Side-chain swaps in a minibinder against UPF0305 protein Mbur_0541

The target, Mbur_0541 from Methanococcoides: MNKSKKVPMDTKELLASLEKDARRISNNDIMKARSFMLNYVKFLPEKYKKAYSTELFSYYYETFMEIKGLRSNPVIEEIDIETYNELVKNYSQQFNEDPLESYFQRFMSVVTPYLIFITKKPLHPVGMILPGGMTIMEPNGEYYCPIKNKQTEVDIALCKYCICKDNEEVVKTDRYMCGKSFRY

The starting minibinder, 71 residues long: RRRRLRRLLRRLRRILRAASRSGRFSAAMRFIFEFLFDFLSNGGFSGVDEDDERAVENMIDFLERLLRRRR

Modelled complex:
Amino acid sequence: MNKSKKVPMDTKELLASLEKDARRISNNDIMKARSFMLNYVKFLPEKYKKAYSTELFSYYYETFMEIKGLRSNPVIEEIDIETYNELVKNYSQQFNEDPLESYFQRFMSVVTPYLIFITKKPLHPVGMILPGGMTIMEPNGEYYCPIKNKQTEVDIALCKYCICKDNEEVVKTDRYMCGKSFRY
Amino acid sequence: RRRRLRRLLRRLRRILRAASRSGRFSAAMRFIFEFLFDFLSNGGFSGVDEDDERAVENMIDFLERLLRRRR
């Protein structure tokens, strides 16, 4: 299949591209993408199965339907083209042993750039239990994630593209702000 | 408990290095690697349930099987 040939320069061009790609993904294709995800969720420890199946997939599904329903009206701004190109490269498949994998990758190739570049929302929903038992927090409109930077050894991990900041940044930021206020 | 965590992390790193040398990553491998590193790095076995330990070992075993099948 011939992938996109134009690199979007801004959020308007990217959104238009994502909306076009979303039209080519049927409800049946989405259910196949869900089936792929569920095949691997079954290996998770029990307390994370609901989060990674129901909560996470519902988040991605709702995100996708926002795109397909043309309900997005983002601020027009330039995107980081180098980051975008790297992300697109990460969705290239070297081999497909699982026939459902291509459906999952196509679905996520629409959802993930939308979250990262358009809405600038986390790759996991706020309130979802994450490994270690904590959740993403949203103080003052910024997102802080307890698992940010825990996957640095995994070169293909998506975490590095996520808008979330490390929870340690919240602590350091508060300490810096407090220290500056006190002039210690 | 911490020794078991270190042993599993070493095993996971060996699998990751092997996958990196092959230059072939699947979406399944990415999903499982991301979870395992998140889990093991955040004190995943504190107050450990044996079912959770078994689940983690099964995930690592699955990664090894995926890597072998993609040769």

The binder's second helix lay across the site. Its beginning sat against target Phe36, Glu101 and Phe104, while its Phe31, Phe35 and Phe39 covered a hydrophobic stretch including target Tyr40, Leu44, Tyr48, Tyr52 and Pro131. Binder Arg30, Glu34 and Asp38 faced a more polar target segment running from Ile147 to Leu158. Helix 1 reached target Glu153 and Val154, and helix 3 rested on target Phe43 and Pro45.

All structures and changes in binding here came from computation, not experiment. Each variant was built on the best design so far, called the template.

1. F25N with S26Y made the modelled interaction weaker. Binder Phe25 had rested on target Ile156. Tyr26 took over that contact, leaving Asn25 only grazing the target loop around Phe95, and binder Phe31 lost target Leu44. Moving the ring along by one residue may have unsettled the adjoining helix.

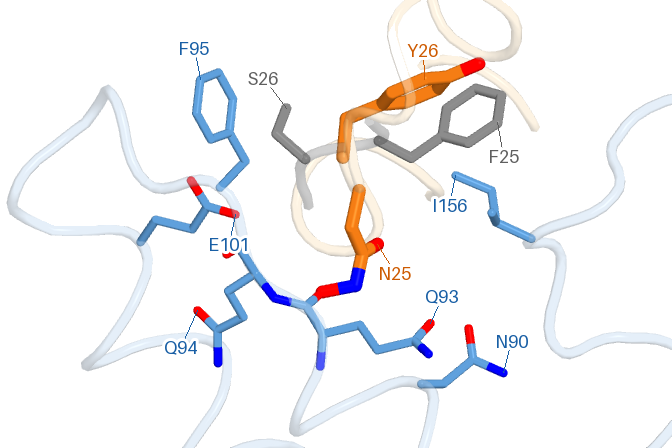
F25N and S26Y near target Phe95, Glu101 and Ile156, with old side chains gray, new ones orange and target residues blue. Dashes in these pictures mark polar contacts in a single prediction; some don't hold up in repeat predictions, and the text doesn't count them.

2. R13L, L16H and S26Y gave a much weaker predicted interaction, with no reliable placement of the binder. In the template, binder Arg13 had formed a salt bridge with target Glu153, and Leu16 had leaned on target Glu153 and Val154. Leucine cannot keep that bridge and histidine is more polar than leucine, but the cause remained unclear.

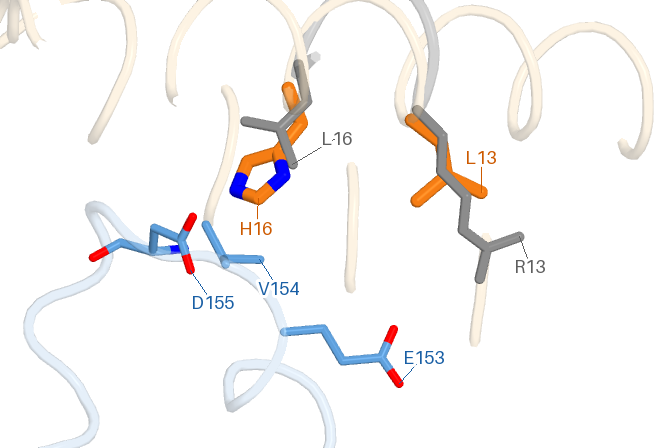
L16H and R13L beside target Glu153, Val154 and Asp155.

3. With R13K, R30T, A55G and F62L, the modelled interaction weakened sharply. Lys13 kept the bridge to target Glu153, and Leu62 still met target Tyr40 and Phe43. Thr30, however, lost arginine's hydrogen bond to target Gln105 and its contact with Leu158, while Gly55 let go of target Pro45. Those shortened side chains seemed the likelier causes.

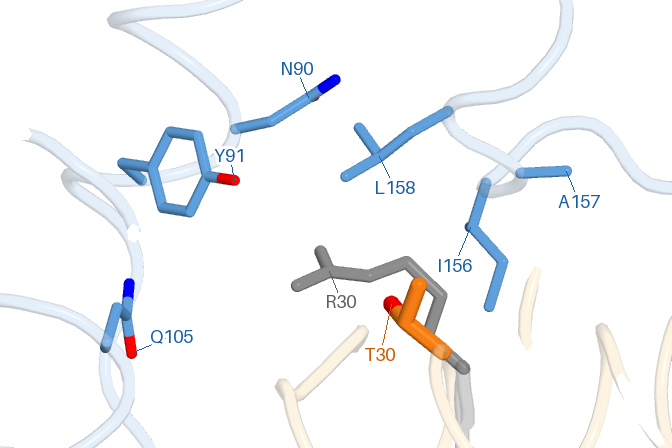
R30T among target Gln105, Ile156 and Leu158.

4. F31Y, E34A and D52E weakened the predicted interaction. Tyr31 left target Val41, Leu44 and Tyr52 for Phe36 and Phe104. Ala34 lacked the carboxylate that could accept a hydrogen bond from the backbone of target Leu158. A new salt bridge from Glu52 to target Lys47 apparently did not compensate.

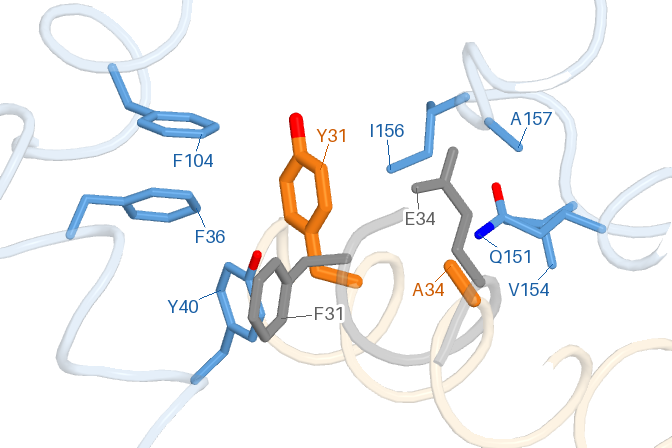
F31Y and E34A with target Phe36, Tyr40, Phe104, Gln151 and Ala157.

5. R13L, F37M and D38A left the modelled interaction about the same, so the template stayed. Leu13 gave up the bridge to target Glu153, and Met37 held only target Val154. Ala38 lost a hydrogen bond to target Gln151 but stayed against Pro131 and Ile147. The lost polar contacts looked dispensable, although new hydrogen bonds from binder Arg30 and Glu34 may have offset them.

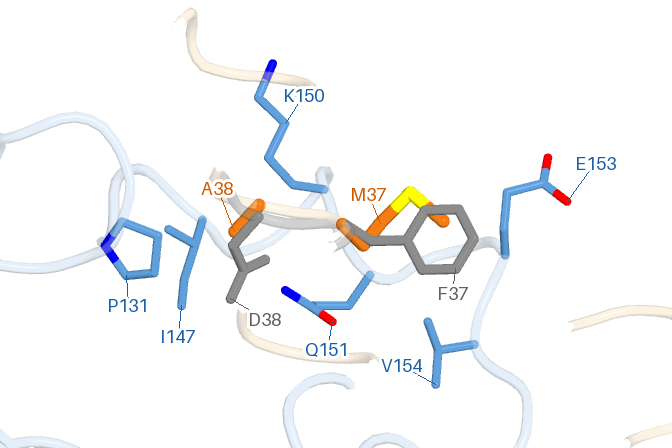
D38A and F37M near target Pro131, Ile147, Gln151 and Val154.

6. After F31Y, F33H and R70Y, the predicted interaction was far weaker and the binder's position uncertain. Binder Phe31 had sat among target Tyr40, Val41, Leu44 and Tyr52, and Phe33 against target Val154, whereas Arg70 had hardly reached the target. Adding polar groups at those hydrophobic contacts was plausibly costly.

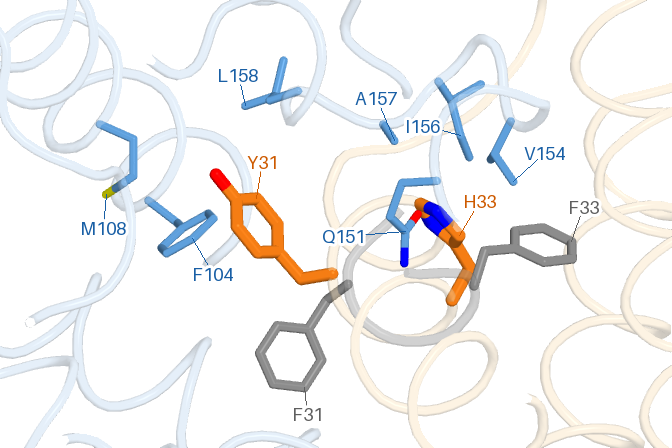
F31Y and F33H with target Phe104, Val154 and Leu158.

7. A28E, F31M and N42S made the modelled interaction stronger. Flexible Met31 kept target Tyr40 and exchanged phenylalanine's other partners for target Phe36, Met37 and Phe104. Glu28 lay against target Phe36 and made a backbone hydrogen bond to Glu101, while Ser42 lost asparagine's bond to target Pro131. Binder Phe25 also gained a backbone pairing with target Phe95. The start of helix 2 may have seated better, though no swap was isolated. This became the template.

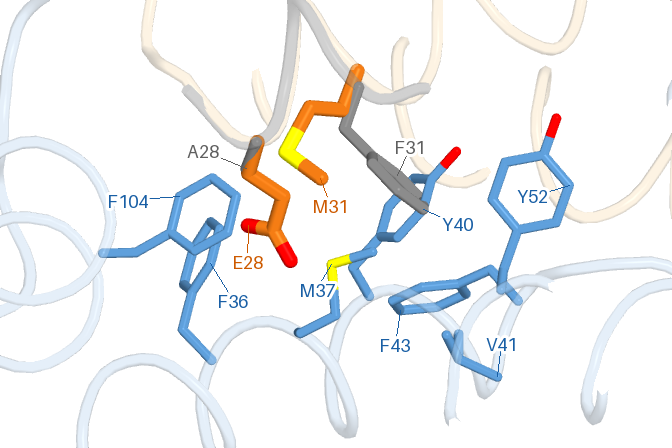
F31M and A28E among target Phe36, Met37, Tyr40 and Phe104.

8. A27V with F62R strengthened the predicted interaction, and both were carried forward. Ala27 had touched target Glu101 and Gln105, and valine's extra methyl groups also reached the rings of target Phe36 and Phe104. Arg62 kept the contact with target Phe43. Better filling at binder position 27 was the likelier explanation, despite binder Glu28 now lying near the like charge of target Glu101.

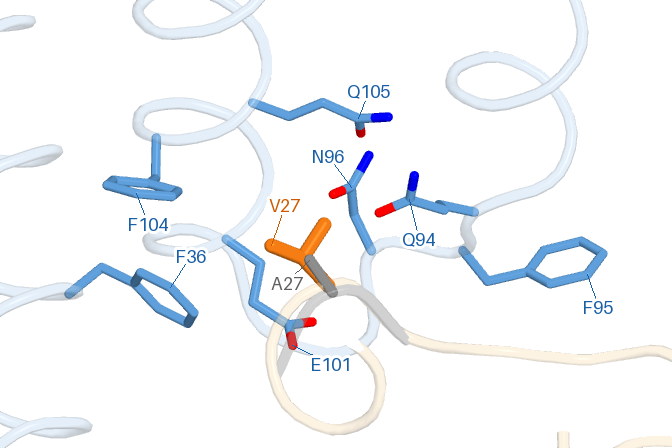
A27V beside target Phe36, Glu101, Phe104 and Gln105.

9. The variant with R13F, V27E and L66G had a much weaker modelled interaction. Glu27 gained a hydrogen bond to target Gln94, but put a negative charge beside target Phe36, Phe104 and Glu101, probably a poor trade for valine. Phe13 lost the bridge to target Glu153. Binder Leu66 had made no lasting target contact, so any harm from glycine may have come from loosening helix 3.

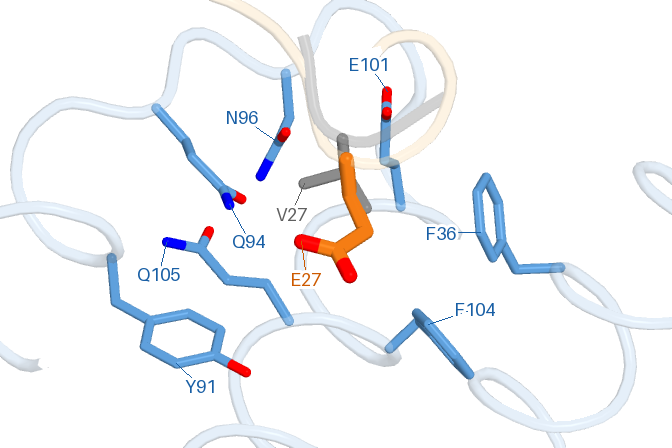
V27E with target Phe36, Gln94, Glu101 and Phe104.

10. R24E, E34D and R62F greatly weakened the predicted interaction, and no dependable complex emerged. Binder Glu34 had bonded to the backbone of target Leu158, and aspartate, one carbon shorter, might not reach. The charge reversal beside target Phe95 or the return of phenylalanine beside target Phe43 could also have contributed.

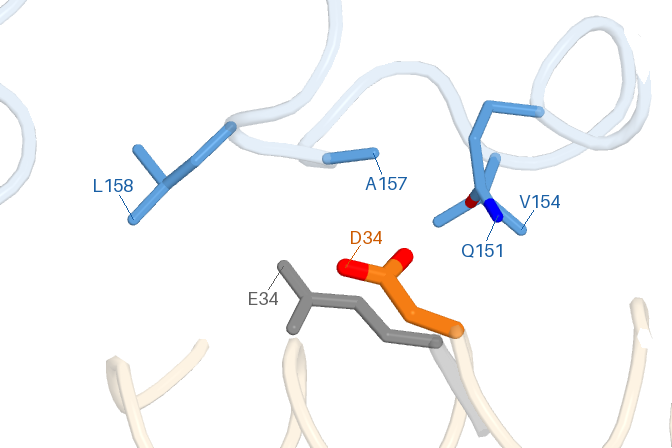
E34D near target Gln151, Ala157 and Leu158.

11. Pairing R24N with F35M left the modelled interaction far weaker, without a trustworthy binding geometry. Binder Phe35 had nestled among target Leu44, Pro45, Tyr48, Tyr52 and Pro131, a setting that may need a broad, rigid ring. Binder Arg24 had rested on target Phe95, and its replacement could have mattered too.

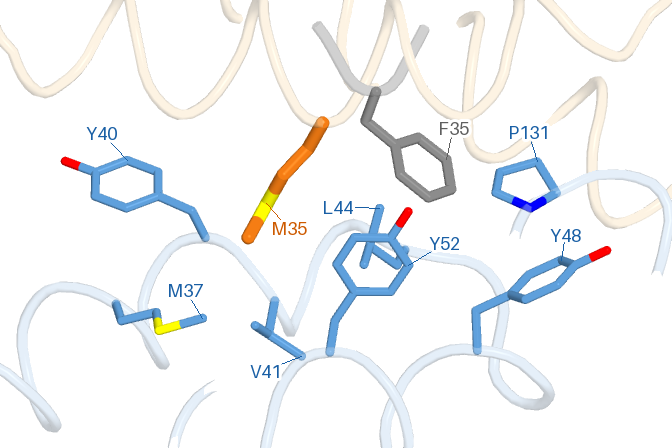
F35M among target Leu44, Tyr48, Tyr52 and Pro131.

12. With L16R, R30A, S42P and R71I, the predicted interaction got weaker. Arg16 formed a salt bridge with target Glu153 but gave up Val154. Ala30 kept only target Ile156, losing Gln94 and Leu158. Pro42 made a backbone hydrogen bond to target Lys150, and Ile71 found no stable partner. The new polar contacts seemingly did not repay the lost packing.

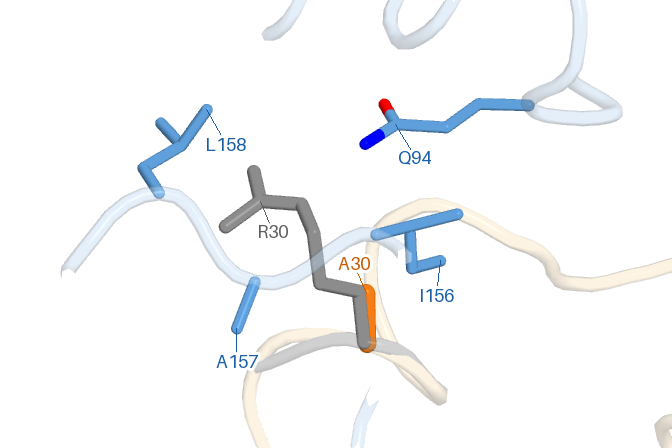
R30A beside target Gln94, Ile156 and Leu158.

13. R24L, F25L, I32K and A55E weakened the modelled interaction severely, and the binder could not be placed with confidence. Binder Ile32 had covered target Tyr40, and Ala55 had sat on target Pro45, so both new charges replaced nonpolar contacts. That was a plausible penalty, though the loop swaps beside target Phe95 and Ile156 could not be excluded.

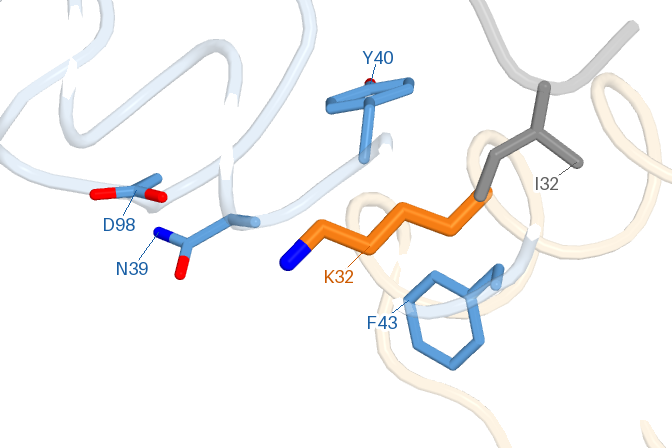
I32K near target Asn39, Tyr40 and Phe43.

14. S46T, N58Q and M59E produced a much weaker predicted interaction. Binder positions 46 and 58 were marginal to the interface before and after. Met59 had lain across target Phe43 and Leu44, whereas Glu59 kept only Phe43. A carboxylate is costly to strip of water, making it the main suspect on this greasy patch.

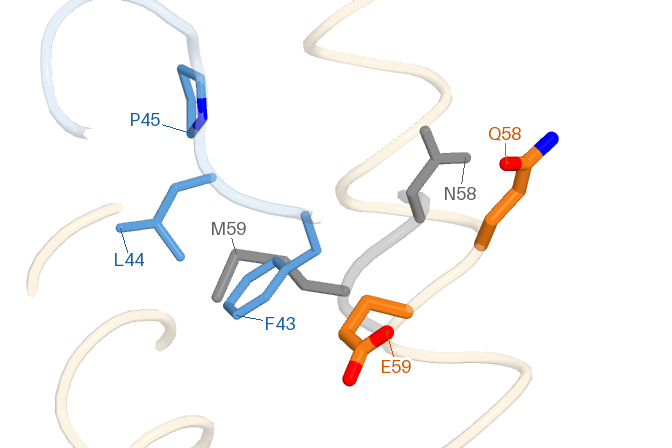
M59E and N58Q with target Phe43, Leu44 and Pro45.

15. Combining R24I, E34A, S42F and R65M made the modelled interaction weaker. Phe42 settled against target Met134, Pro146, Ile147 and Lys150, Ile24 kept target Phe95, and Met65 had no steady partner. Ala34, though, lost the bond to target Leu158, and binder Arg30 slipped off that residue too. These losses probably outweighed the added packing.

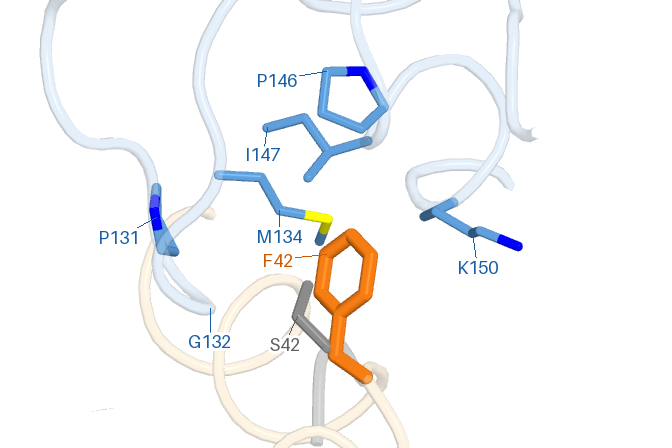
S42F among target Met134, Pro146, Ile147 and Lys150.

16. F25N, F37M, D38A and G44E gave a stronger predicted interaction and a new template. Asn25 kept target Ile156 and the backbone pairing with Phe95, and added Gln94. Met37 held the same partners as phenylalanine, Ala38 shed target Gln151, and Glu44 only brushed target Gly132. Binder Ser20 gained a hydrogen bond to target Asp155. The contacts singled out no cause, but F25N, F37M and D38A had all appeared in variants that brought no gain, suggesting that context mattered.

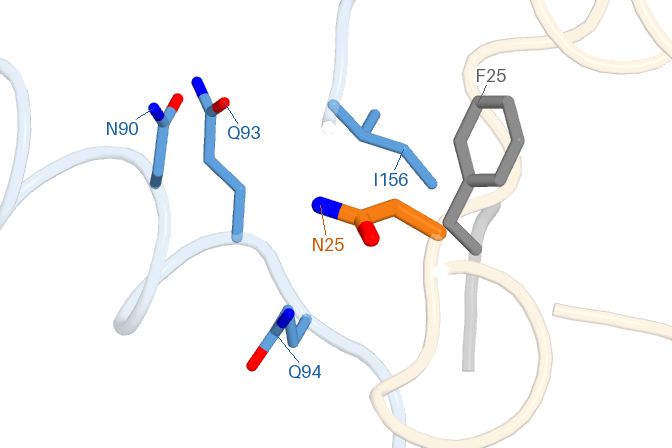
F25N near target Asn90, Gln93, Gln94 and Ile156.

17. Under L16F, E28Q, F33L and E34R, the modelled interaction became far weaker. Arg34 lay along target Gln151, Val154 and Ile156 without glutamate's hydrogen bonds, as might be expected when a donor replaces an acceptor. Leu33 scarcely reached target Val154, while Phe16 kept leucine's partners. Gln28 removed the like charge beside target Glu101 but also lost the backbone bond to it.

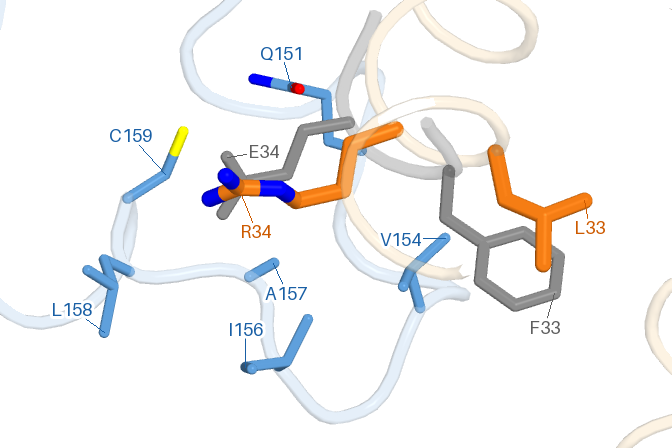
E34R and F33L with target Gln151, Val154, Ile156 and Leu158.

18. V27A, R30F, F33L and F39W made the predicted interaction much weaker. Ala27 lost target Gln105, Phe30 lost target Ala157 and Leu158, and Leu33 came away from target Val154. Binder Glu34, though unchanged, lost its bond to target Leu158, hinting that it relied on its neighbours. Trp39 added target Pro45, apparently too little in return.

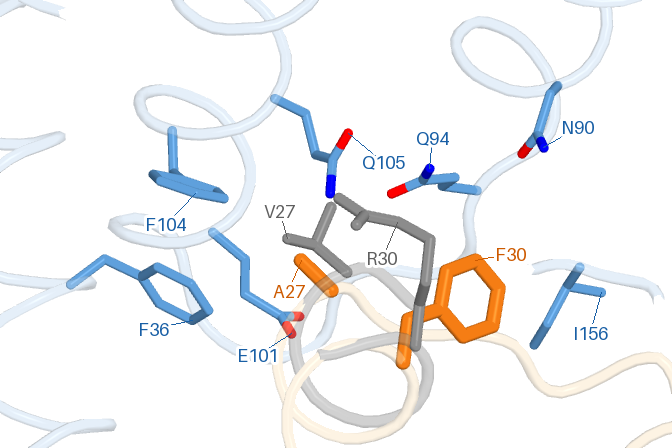
V27A and R30F near target Phe36, Phe104, Gln105 and Ile156.

The best design was variant 16, with a modelled interaction far stronger than at the start and a confidently predicted interface. It carried F25N, A27V, A28E, F31M, F37M, D38A, N42S, G44E and F62R.

Its sequence: RRRRLRRLLRRLRRILRAASRSGRNSVEMRMIFEFLMAFLSSGEFSGVDEDDERAVENMIDRLERLLRRRR

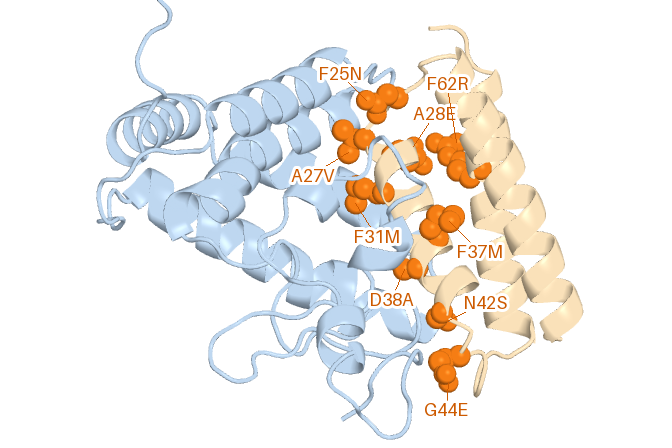
The final complex, with the target pale blue, the binder pale orange and side chains that differ from the start as orange spheres.

Since swaps always came in groups, the preferences at single positions remained inferences. The predictions favored an interface carried by helix 2, with a compact hydrophobic valine at binder position 27 and a flexible methionine at 31, both against target Phe36 and Phe104. Binder Ile32 covered target Tyr40, the rings of Phe35 and Phe39 covered target Tyr48 and Pro131, and nonpolar Ala55 and Met59 met the patch from target Phe43 to Pro45.

On the other flank, the predictions favored binder Arg30 stretched along target Ile156 to Leu158, Glu34 accepting a hydrogen bond from the target backbone, and Leu16 and Phe33 against target Val154. Every variant that replaced any of these four fared worse. The same held for binder Arg24, although its target contact was gone in the best design. Binder positions 13, 37, 38 and 42 were more forgiving.

The predictions disfavored new charges at binder positions 27, 32, 55 and 59, tyrosine at 26 or 31, and giving up Arg30 or Glu34 in exchange for extra contacts at the rim.